# A nanobody against a YopX family protein from Dorea longicatena

Target sequence: MDREILFKAKHEHVVVANKDLEGQWVEGLLWDEDYIYSKDLECEMLIDKNTICAYTGLHDKNGKRIWENDILMCHDNPKDLVKAVFGEFNVIEVESEEVIDSVIGWHYEVIPTDALSKCEPFCYSMPLTDTYIMLNEMEVIGNIFDDPELLEERDRKDERMEETERI

Starting nanobody (VHH) sequence: QVQLQESGGGLVQAGGSLRLSCAASGSILSINIMGWYRQAPGKEREFVAAIDFGGYSHYADSVKGRFTISRDNAKNTVYLQMNSLKPEDTAVYYCAVWDPFSDEPSYWGQGTQVTVSS

A model of the two together, with the target as the first chain:
Amino acid sequence: MDREILFKAKHEHVVVANKDLEGQWVEGLLWDEDYIYSKDLECEMLIDKNTICAYTGLHDKNGKRIWENDILMCHDNPKDLVKAVFGEFNVIEVESEEVIDSVIGWHYEVIPTDALSKCEPFCYSMPLTDTYIMLNEMEVIGNIFDDPELLEERDRKDERMEETERI
Amino acid sequence: QVQLQESGGGLVQAGGSLRLSCAASGSILSINIMGWYRQAPGKEREFVAAIDFGGYSHYADSVKGRFTISRDNAKNTVYLQMNSLKPEDTAVYYCAVWDPFSDEPSYWGQGTQVTVSS
Repeated sequence: MDREILFKAKHEHVVVANKDLEGQWVEGLLWDEDYIYSKDLECEMLIDKNTICAYTGLHDKNGKRIWENDILMCHDNPKDLVKAVFGEFNVIEVESEEVIDSVIGWHYEVIPTDALSKCEPFCYSMPLTDTYIMLNEMEVIGNIFDDPELLEERDRKDERMEETERI
Repeated sequence: QVQLQESGGGLVQAGGSLRLSCAASGSILSINIMGWYRQAPGKEREFVAAIDFGGYSHYADSVKGRFTISRDNAKNTVYLQMNSLKPEDTAVYYCAVWDPFSDEPSYWGQGTQVTVSS
């Protein structure tokens, strides 16, 4: 796990020198509430503070950095999506299914892409670690800001109805 | 504390199948991963397969398509279905449980011998 403390956010305003960066992601050190210092550009960039994403310190299966609110695909299955988040999540004793503790940290949440993924076993939060990334073969495919369509639920019943209507 | 007990090992001819079981006693948590390693004579212990609480699994390349890991959470038991066995699969198979923040398993079983004859 990388120990770098980095953020990214979308650049909000255009100055002439940074015209090609308008609305694009900028990475660096968080400066005040709404600026990121970019070492590459050697300047402070005004950002949309609603888009601030912390770096997790982790990489996906392809060596790509994982950021807060990234959407990860598991096992090359576009219906198996999770979101990287920081916060409190429960620890469950497996045999009893009882919550026995909670921890604060990086974890992932299942994105409910069909009715099956809403089932309680698939709704558990799991720690986001190198082992879980490897186990799930996780790949960054987007984030909640650039790819909001990935959060949309697809109903398995609708797929079955389409097959029936073709007959 | 967690204790792991493997069963199901034995002697089988090449092309055959075996099903290993690992029963855990003690508290397995949703943040733990369960799985299997193996160790052939004169070699280092190597990863075989792992499965998380939600049923997602990962396999070593040498066993993909031939081995299937599964789990029964109510019984605290993990299974390894081994098909199309080869002499190269001969090893002691160890059940293991990971702490999620460690690269190495936290708990090990005693091991069960699998011998595949040509």

The site on this YopX family protein had two main parts. Along a target strand, binder CDR1 made backbone hydrogen bonds with I92 and V94 and packed against V91. On a helical stretch, target T131, Y132, M134 and L135 met side chains from all three CDRs. Nearby target loops supplied H75, Y124, M126 and P127.

All structures and binding changes came from a prediction model's assessment of each interface, not from experiment. Residues are numbered sequentially along each chain, not by an antibody scheme. Each mutant carried two binder substitutions and was compared with the current lead, initially the starting nanobody.

## CDR2 and its CDR1 neighbours

The first mutant combined F53I and Y56F. Binder F53 had packed against target I92, V94, Y124 and M126, while Y56 had hydrogen-bonded to target D80. Predicted binding was essentially unchanged. I53 kept all those partners except I92, and F56 gave up the hydrogen bond but lay against target C74, H75, D80 and N136. Neither the ring at 53 nor the hydroxyl at 56 seemed essential.

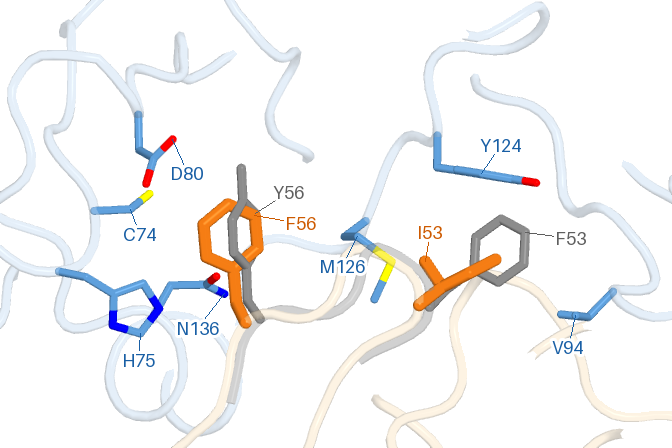
Y56F and F53I near target H75, D80, V94 and M126, with old side chains gray, new ones orange and target residues blue. Throughout, dashed lines are the polar contacts of just the one model drawn; the text follows the consensus of the predictions, so the two can differ.

S27T and G54I altered two peripheral positions: S27 had grazed target E93, and G54 had only brushed target F122 and M126. The mutant ranked about level with the current lead. T27 remained marginal, and I54 reached target P121 and Y124, while binder L29 lost contact with E93. There was apparently room at 54, but filling it brought no net gain in this pair.

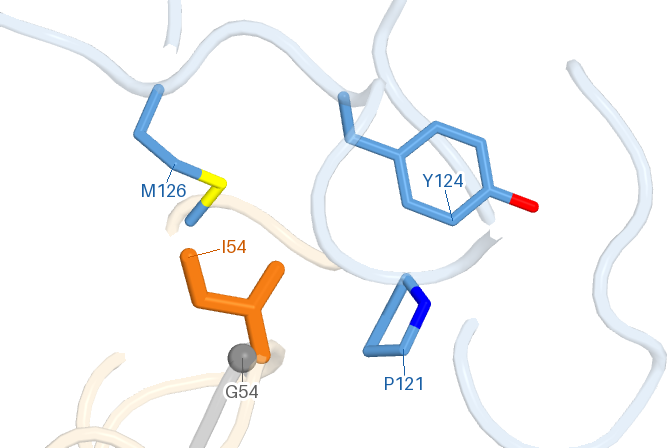
G54I with target P121, Y124 and M126.

Next came S30P with H58R. S30 had hydrogen-bonded to target I92 and Y132, and H58 had rested on target M134 and L135. The calculation strongly disfavored the pair, and no reliable pose emerged. Proline lacks the backbone NH used in strand pairing, and arginine would bring charge to a nonpolar patch, so either could have been responsible.

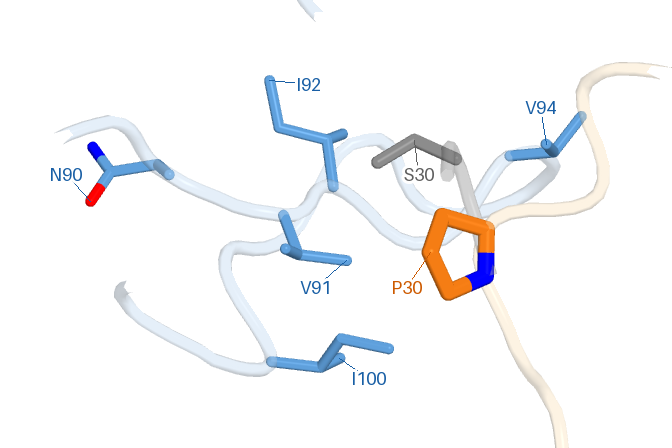
S30P beside target V91, I92 and V94.

L29V shortened a side chain touching target V91, E93 and I100, and H58Y enlarged the ring on target M134 and L135. Predicted affinity stayed about the same. V29 retained only V91, Y58 touched target H75 and L135, and binder P100 lost its contacts with target P127 and T129. These particular contacts appeared to be negotiable.

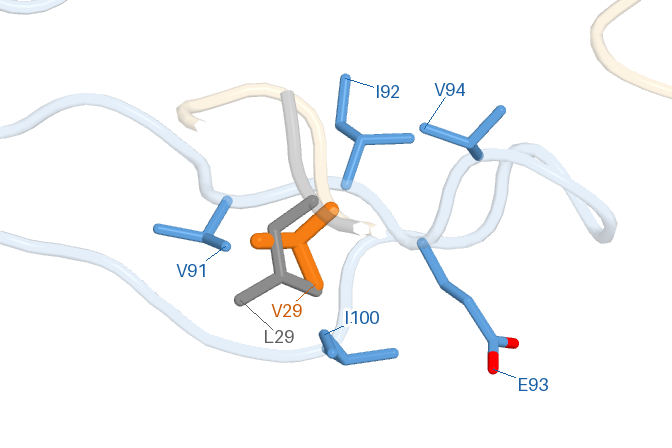
L29V with target V91, E93 and I100.

D52Y replaced an aspartate tucked against target Y132 and L135, and G54M replaced the glycine near target F122 and M126. This mutant ranked far lower, and the model could not place it with confidence. Since 54 had already accepted isoleucine, crowding by tyrosine at 52 was the likelier explanation, though methionine was not cleared.

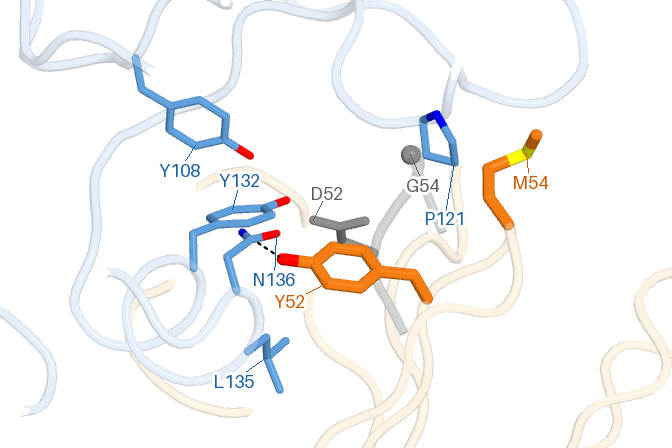
D52Y and G54M near target P121, Y132, L135 and N136.

## CDR1 between strand and helix

S30Y changed the serine bonded to target I92 and Y132, while I33T changed an isoleucine packed on target T131, Y132 and L135. The modelled interaction got weaker. Y30 kept the backbone pairing with I92, spread across target V94, P121 and Y124, and hydrogen-bonded to target E97, but binder F53 lost Y124 and M126. T33 hydrogen-bonded to Y132 and packed only on L135. Tyrosine may have competed with F53, or threonine may have covered the helix too poorly.

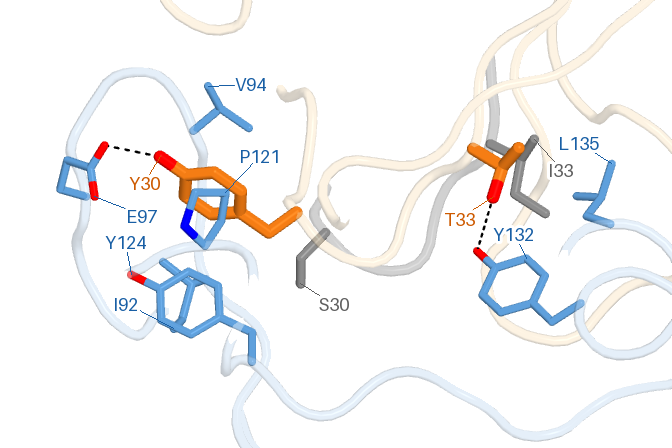
S30Y and I33T with target I92, E97, Y124, Y132 and L135.

I31P was paired with S102N in CDR3. I31 had packed on target V91 and P127 and bonded through its backbone to target Y132, whereas S102 had scarcely reached target T131. Predicted binding was sharply reduced. P31 touched target F89, M126 and P127 without the Y132 bond, and neighbouring S30 lost part of its hold on target I92. With N102 still marginal, proline's missing NH and rigid ring were the more plausible cause.

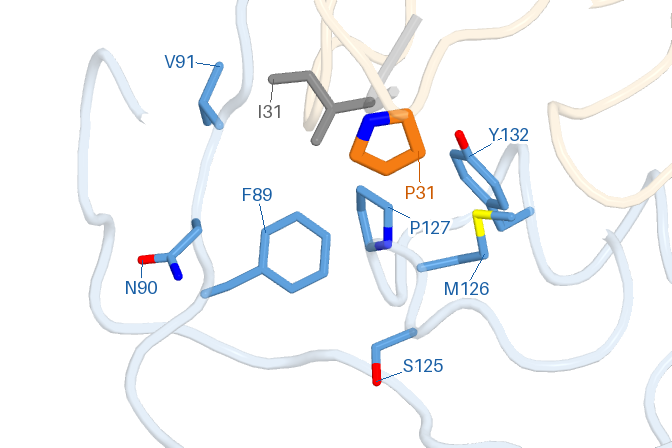
I31P among target F89, V91, M126, P127 and Y132.

In the I28A and S57W mutant, both original residues had made backbone hydrogen bonds: I28 to target V94, which it also packed against, and S57 to target H75. The pair was heavily disfavored by the calculation and gave no dependable pose. Lost packing at 28 or excess bulk at 57 might explain this, but the two could not be separated.

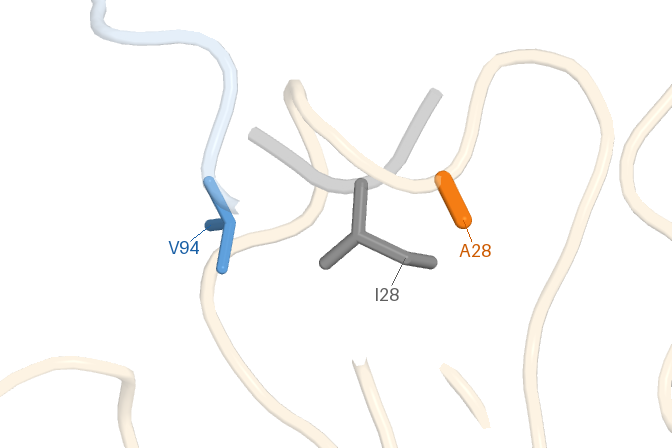
I28A near target V94, with the mutant laid onto the earlier design's pose.

## The CDR2 rim and the CDR1 flank

I51V trimmed a residue that had hardly touched target L135, and Y56S removed the ring that had packed on and hydrogen-bonded to target D80. The mutant ranked higher and became the current lead, carrying both substitutions forward. V51 remained peripheral, while S56 hydrogen-bonded to target N136. Binder D103 also came near the like charge of target D130. A small polar side chain may have suited the rim better than an aromatic one, although a contribution from V51 could not be excluded.

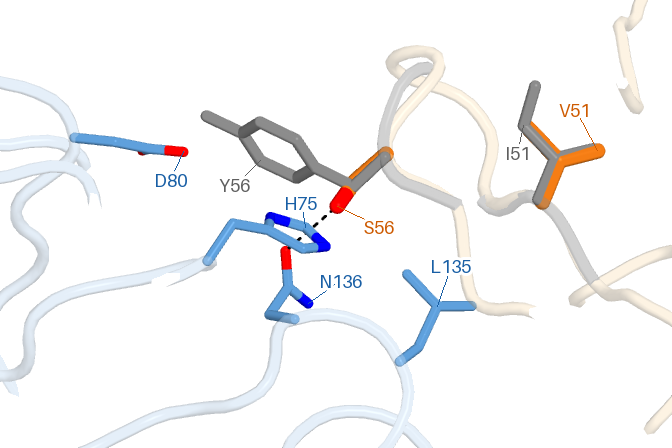
Y56S and I51V with target H75, D80, L135 and N136.

On this background, S30T added a methyl group to the serine bonded to target I92, and I33T again replaced the isoleucine on target T131, Y132 and L135. Predicted affinity was lower. T30 preserved serine's contacts, but T33 held only L135, and binder D52 lost that same partner. Because both I33T mutants had fallen back, reduced nonpolar coverage of the helix was a reasonable inference.

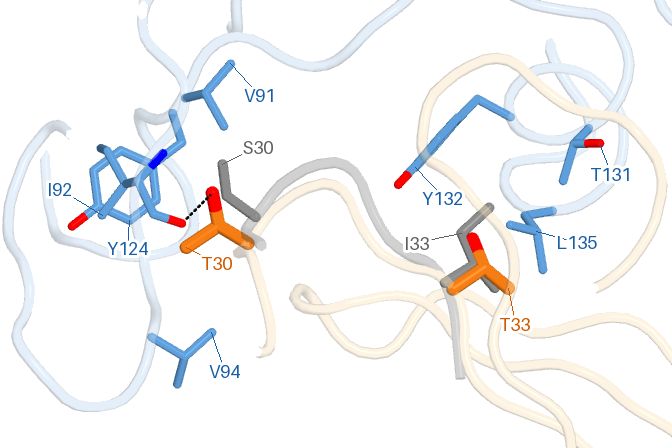
S30T and I33T with target I92, T131, Y132 and L135.

S27R and I28W enlarged the serine skirting target E93 and the isoleucine that packed on and paired with target V94. The ranking hardly moved. R27 lay against E93 without forming a salt bridge, and W28 kept both the backbone bond and the packing. This flank seemed able to accommodate some large side chains without rewarding them.

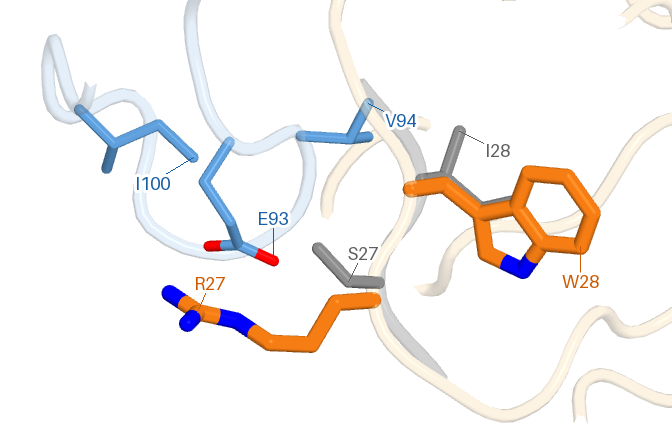
I28W and S27R beside target E93, V94 and I100.

L29F replaced the leucine on target V91 and E93, and S56Y restored tyrosine in place of the serine bonded to target N136. The modelled interaction became much weaker. F29 touched target V91, E93 and I100, while Y56 regained its bond to target D80 and lacked the one to N136. The drop was consistent with a preference for serine at 56, but phenylalanine may also have fitted poorly in a way the contacts did not reveal.

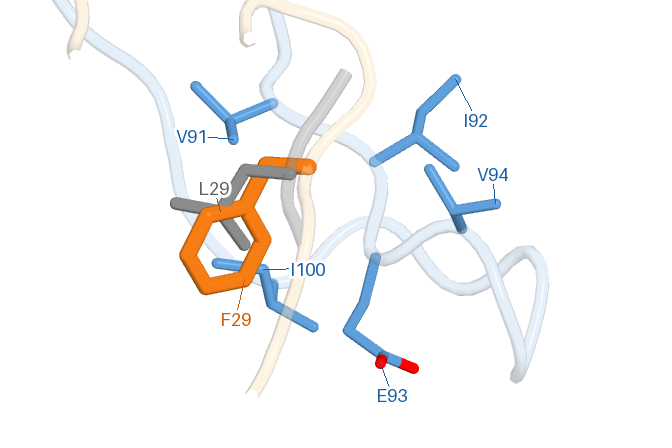
L29F against target V91, E93 and I100.

## Around target I92 and V94

S30R lengthened the residue bonded to target I92, and S102T altered the serine at the fringe of target T131. Predicted binding improved, and this mutant became the current lead with both substitutions. R30 kept the backbone pairing, packed along target I92, V94 and Y124, and hydrogen-bonded to Y124. T102 made no steady contact, but binder D103 gained a hydrogen bond to target T129, and binder D52 one to target N136. Arginine's long nonpolar stem and polar tip plausibly suited this surface, though T102 may have helped indirectly by shaping CDR3.

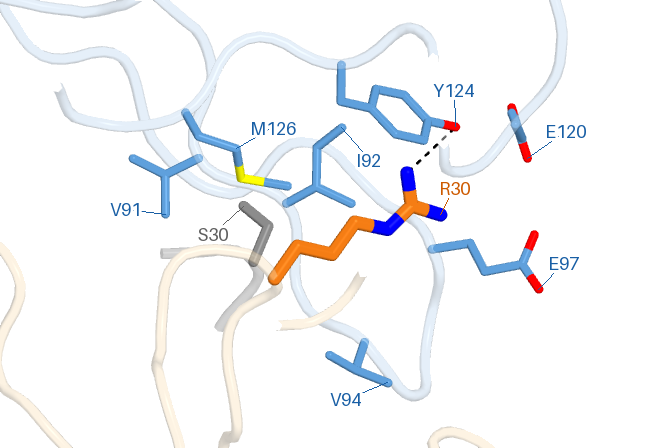
S30R with target I92, V94 and Y124.

I28D and R30L changed both residues that paired with the target backbone, at V94 and I92 respectively. The mutant ranked far below the current lead. Its pose shifted: D28 had no steady partner, L30 touched only target V91, and both backbone bonds disappeared. Aspartate near the acidic target E93 may have helped dislodge the loop, as may the loss of arginine's bond to target Y124.

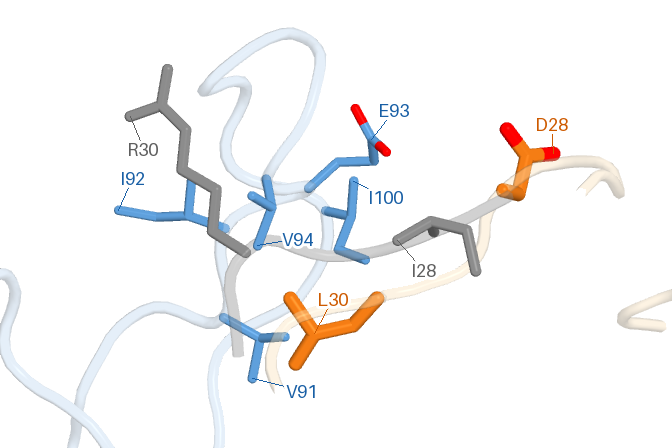
R30L and I28D near target V91, I92, E93 and V94, with the old binder laid onto the new pose.

R30I replaced the arginine spanning target I92, V94 and Y124, and I33F put a ring in place of the isoleucine on target T131, Y132 and L135. The calculation disfavored this combination. I30 kept the backbone pairing but lost V94 and the Y124 hydrogen bond. F33 lost T131, and binder D52 lost target Y132 and N136. The ring may have disturbed packing on the helix, though the shorter residue at 30 could have shared the blame.

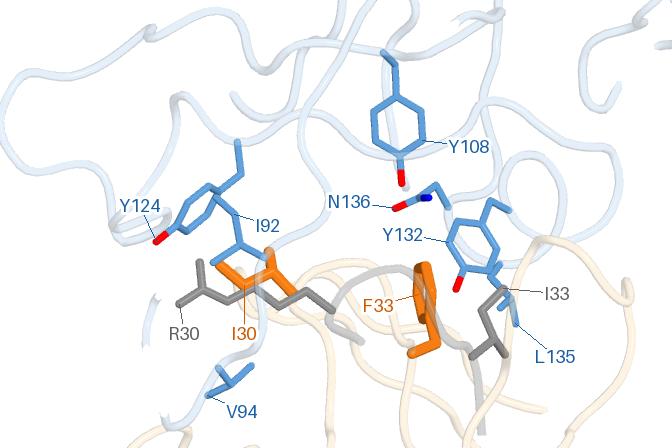
R30I and I33F with target I92, Y124, Y132, L135 and N136.

I28Y and R30F placed aromatic residues at the two positions whose backbones had bonded to target V94 and I92. Predicted affinity fell steeply, and no trustworthy pose was found. Bulk at 28 alone was an unconvincing explanation, since tryptophan had been tolerated there, and there were no reliable contacts to suggest another.

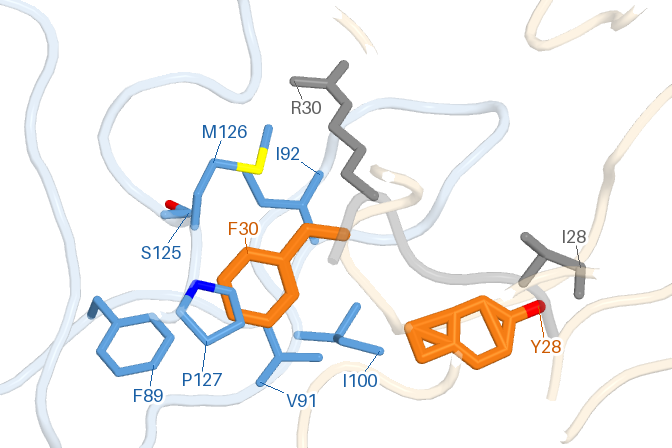
R30F and I28Y near target V91, I92 and I100.

S27A removed a hydroxyl that, in the current lead, hydrogen-bonded to target E93, while V51P changed a residue at the edge of target L135. Predicted binding was greatly reduced. A27 only grazed E93 and P51 made no steady contact, while binder D52 lost target Y132 and L135, and binder I33 lost target T131. Position 27 had accepted other residues, so proline probably distorted the base of CDR2 and unsettled its neighbours.

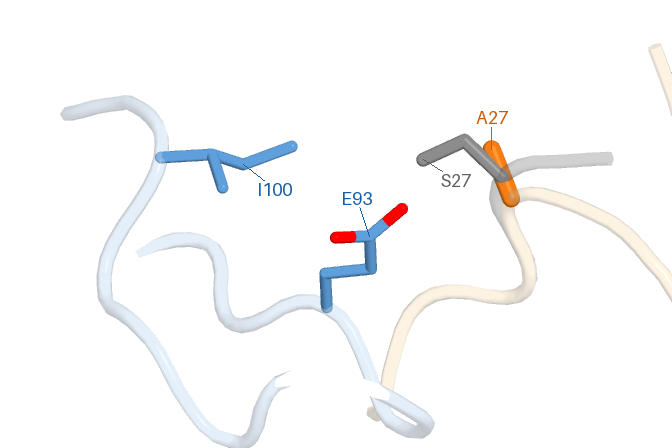
S27A near target E93 and I100.

L29Q replaced the leucine on target V91, E93 and I100, and R30F again replaced the arginine on target I92, V94 and Y124. The modelled interaction was about as strong as before. Q29 retained V91 and I100. F30 kept the backbone pairing and packed on target I92, E93, V94, P121 and Y124, perhaps offsetting the lost hydrogen bond to Y124. The earlier collapse with R30F therefore seemed to depend on the accompanying substitution.

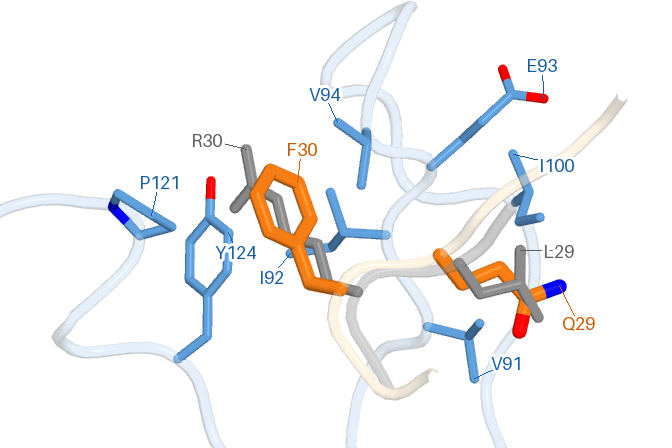
R30F and L29Q with target V91, I92, V94, I100, P121 and Y124.

## The complete interface

The best design carried S30R, I51V, Y56S and S102T. It ranked far higher than the starting nanobody, and its interface was predicted with confidence.

Final sequence: QVQLQESGGGLVQAGGSLRLSCAASGSILRINIMGWYRQAPGKEREFVAAVDFGGSSHYADSVKGRFTISRDNAKNTVYLQMNSLKPEDTAVYYCAVWDPFTDEPSYWGQGTQVTVSS

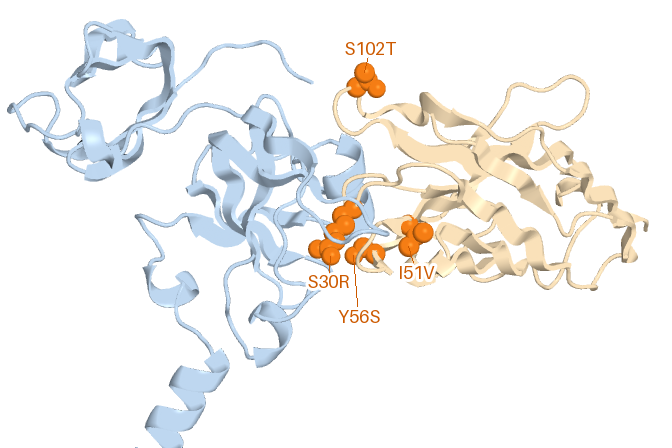
The whole final complex, with the target pale blue, the binder pale orange and side chains that differ from the start as orange spheres.

## What this target wants from a binder

The predictions favored a CDR1 whose backbone paired with target V94 and I92 through binder positions 28 and 30. At 30 they favored arginine reaching target Y124, with phenylalanine comparable when accompanied by Q29. Isoleucines at 31 and 33 provided nonpolar cover from target V91 and P127 across to T131, Y132 and L135. Every mutant that changed either ranked lower, though each also carried another substitution.

In CDR2, the favored arrangement had a compact aspartate at 52 and a small polar serine at 56, both bonding to target N136. A hydrophobic residue at 53 covered target V94 and M126, and a ring at 58 rested on L135. In CDR3, binder W98, P100 and D103 met target P127, T129 and T131, but these positions were never varied.

The predictions argued against proline at 30, 31 or 51 and, more tentatively, against aspartate, alanine or tyrosine at 28, a large ring at 52 or 57, and arginine at 58. Added contacts alone did not reliably raise predicted affinity: the favored designs kept the backbone pairing and the helix packing together.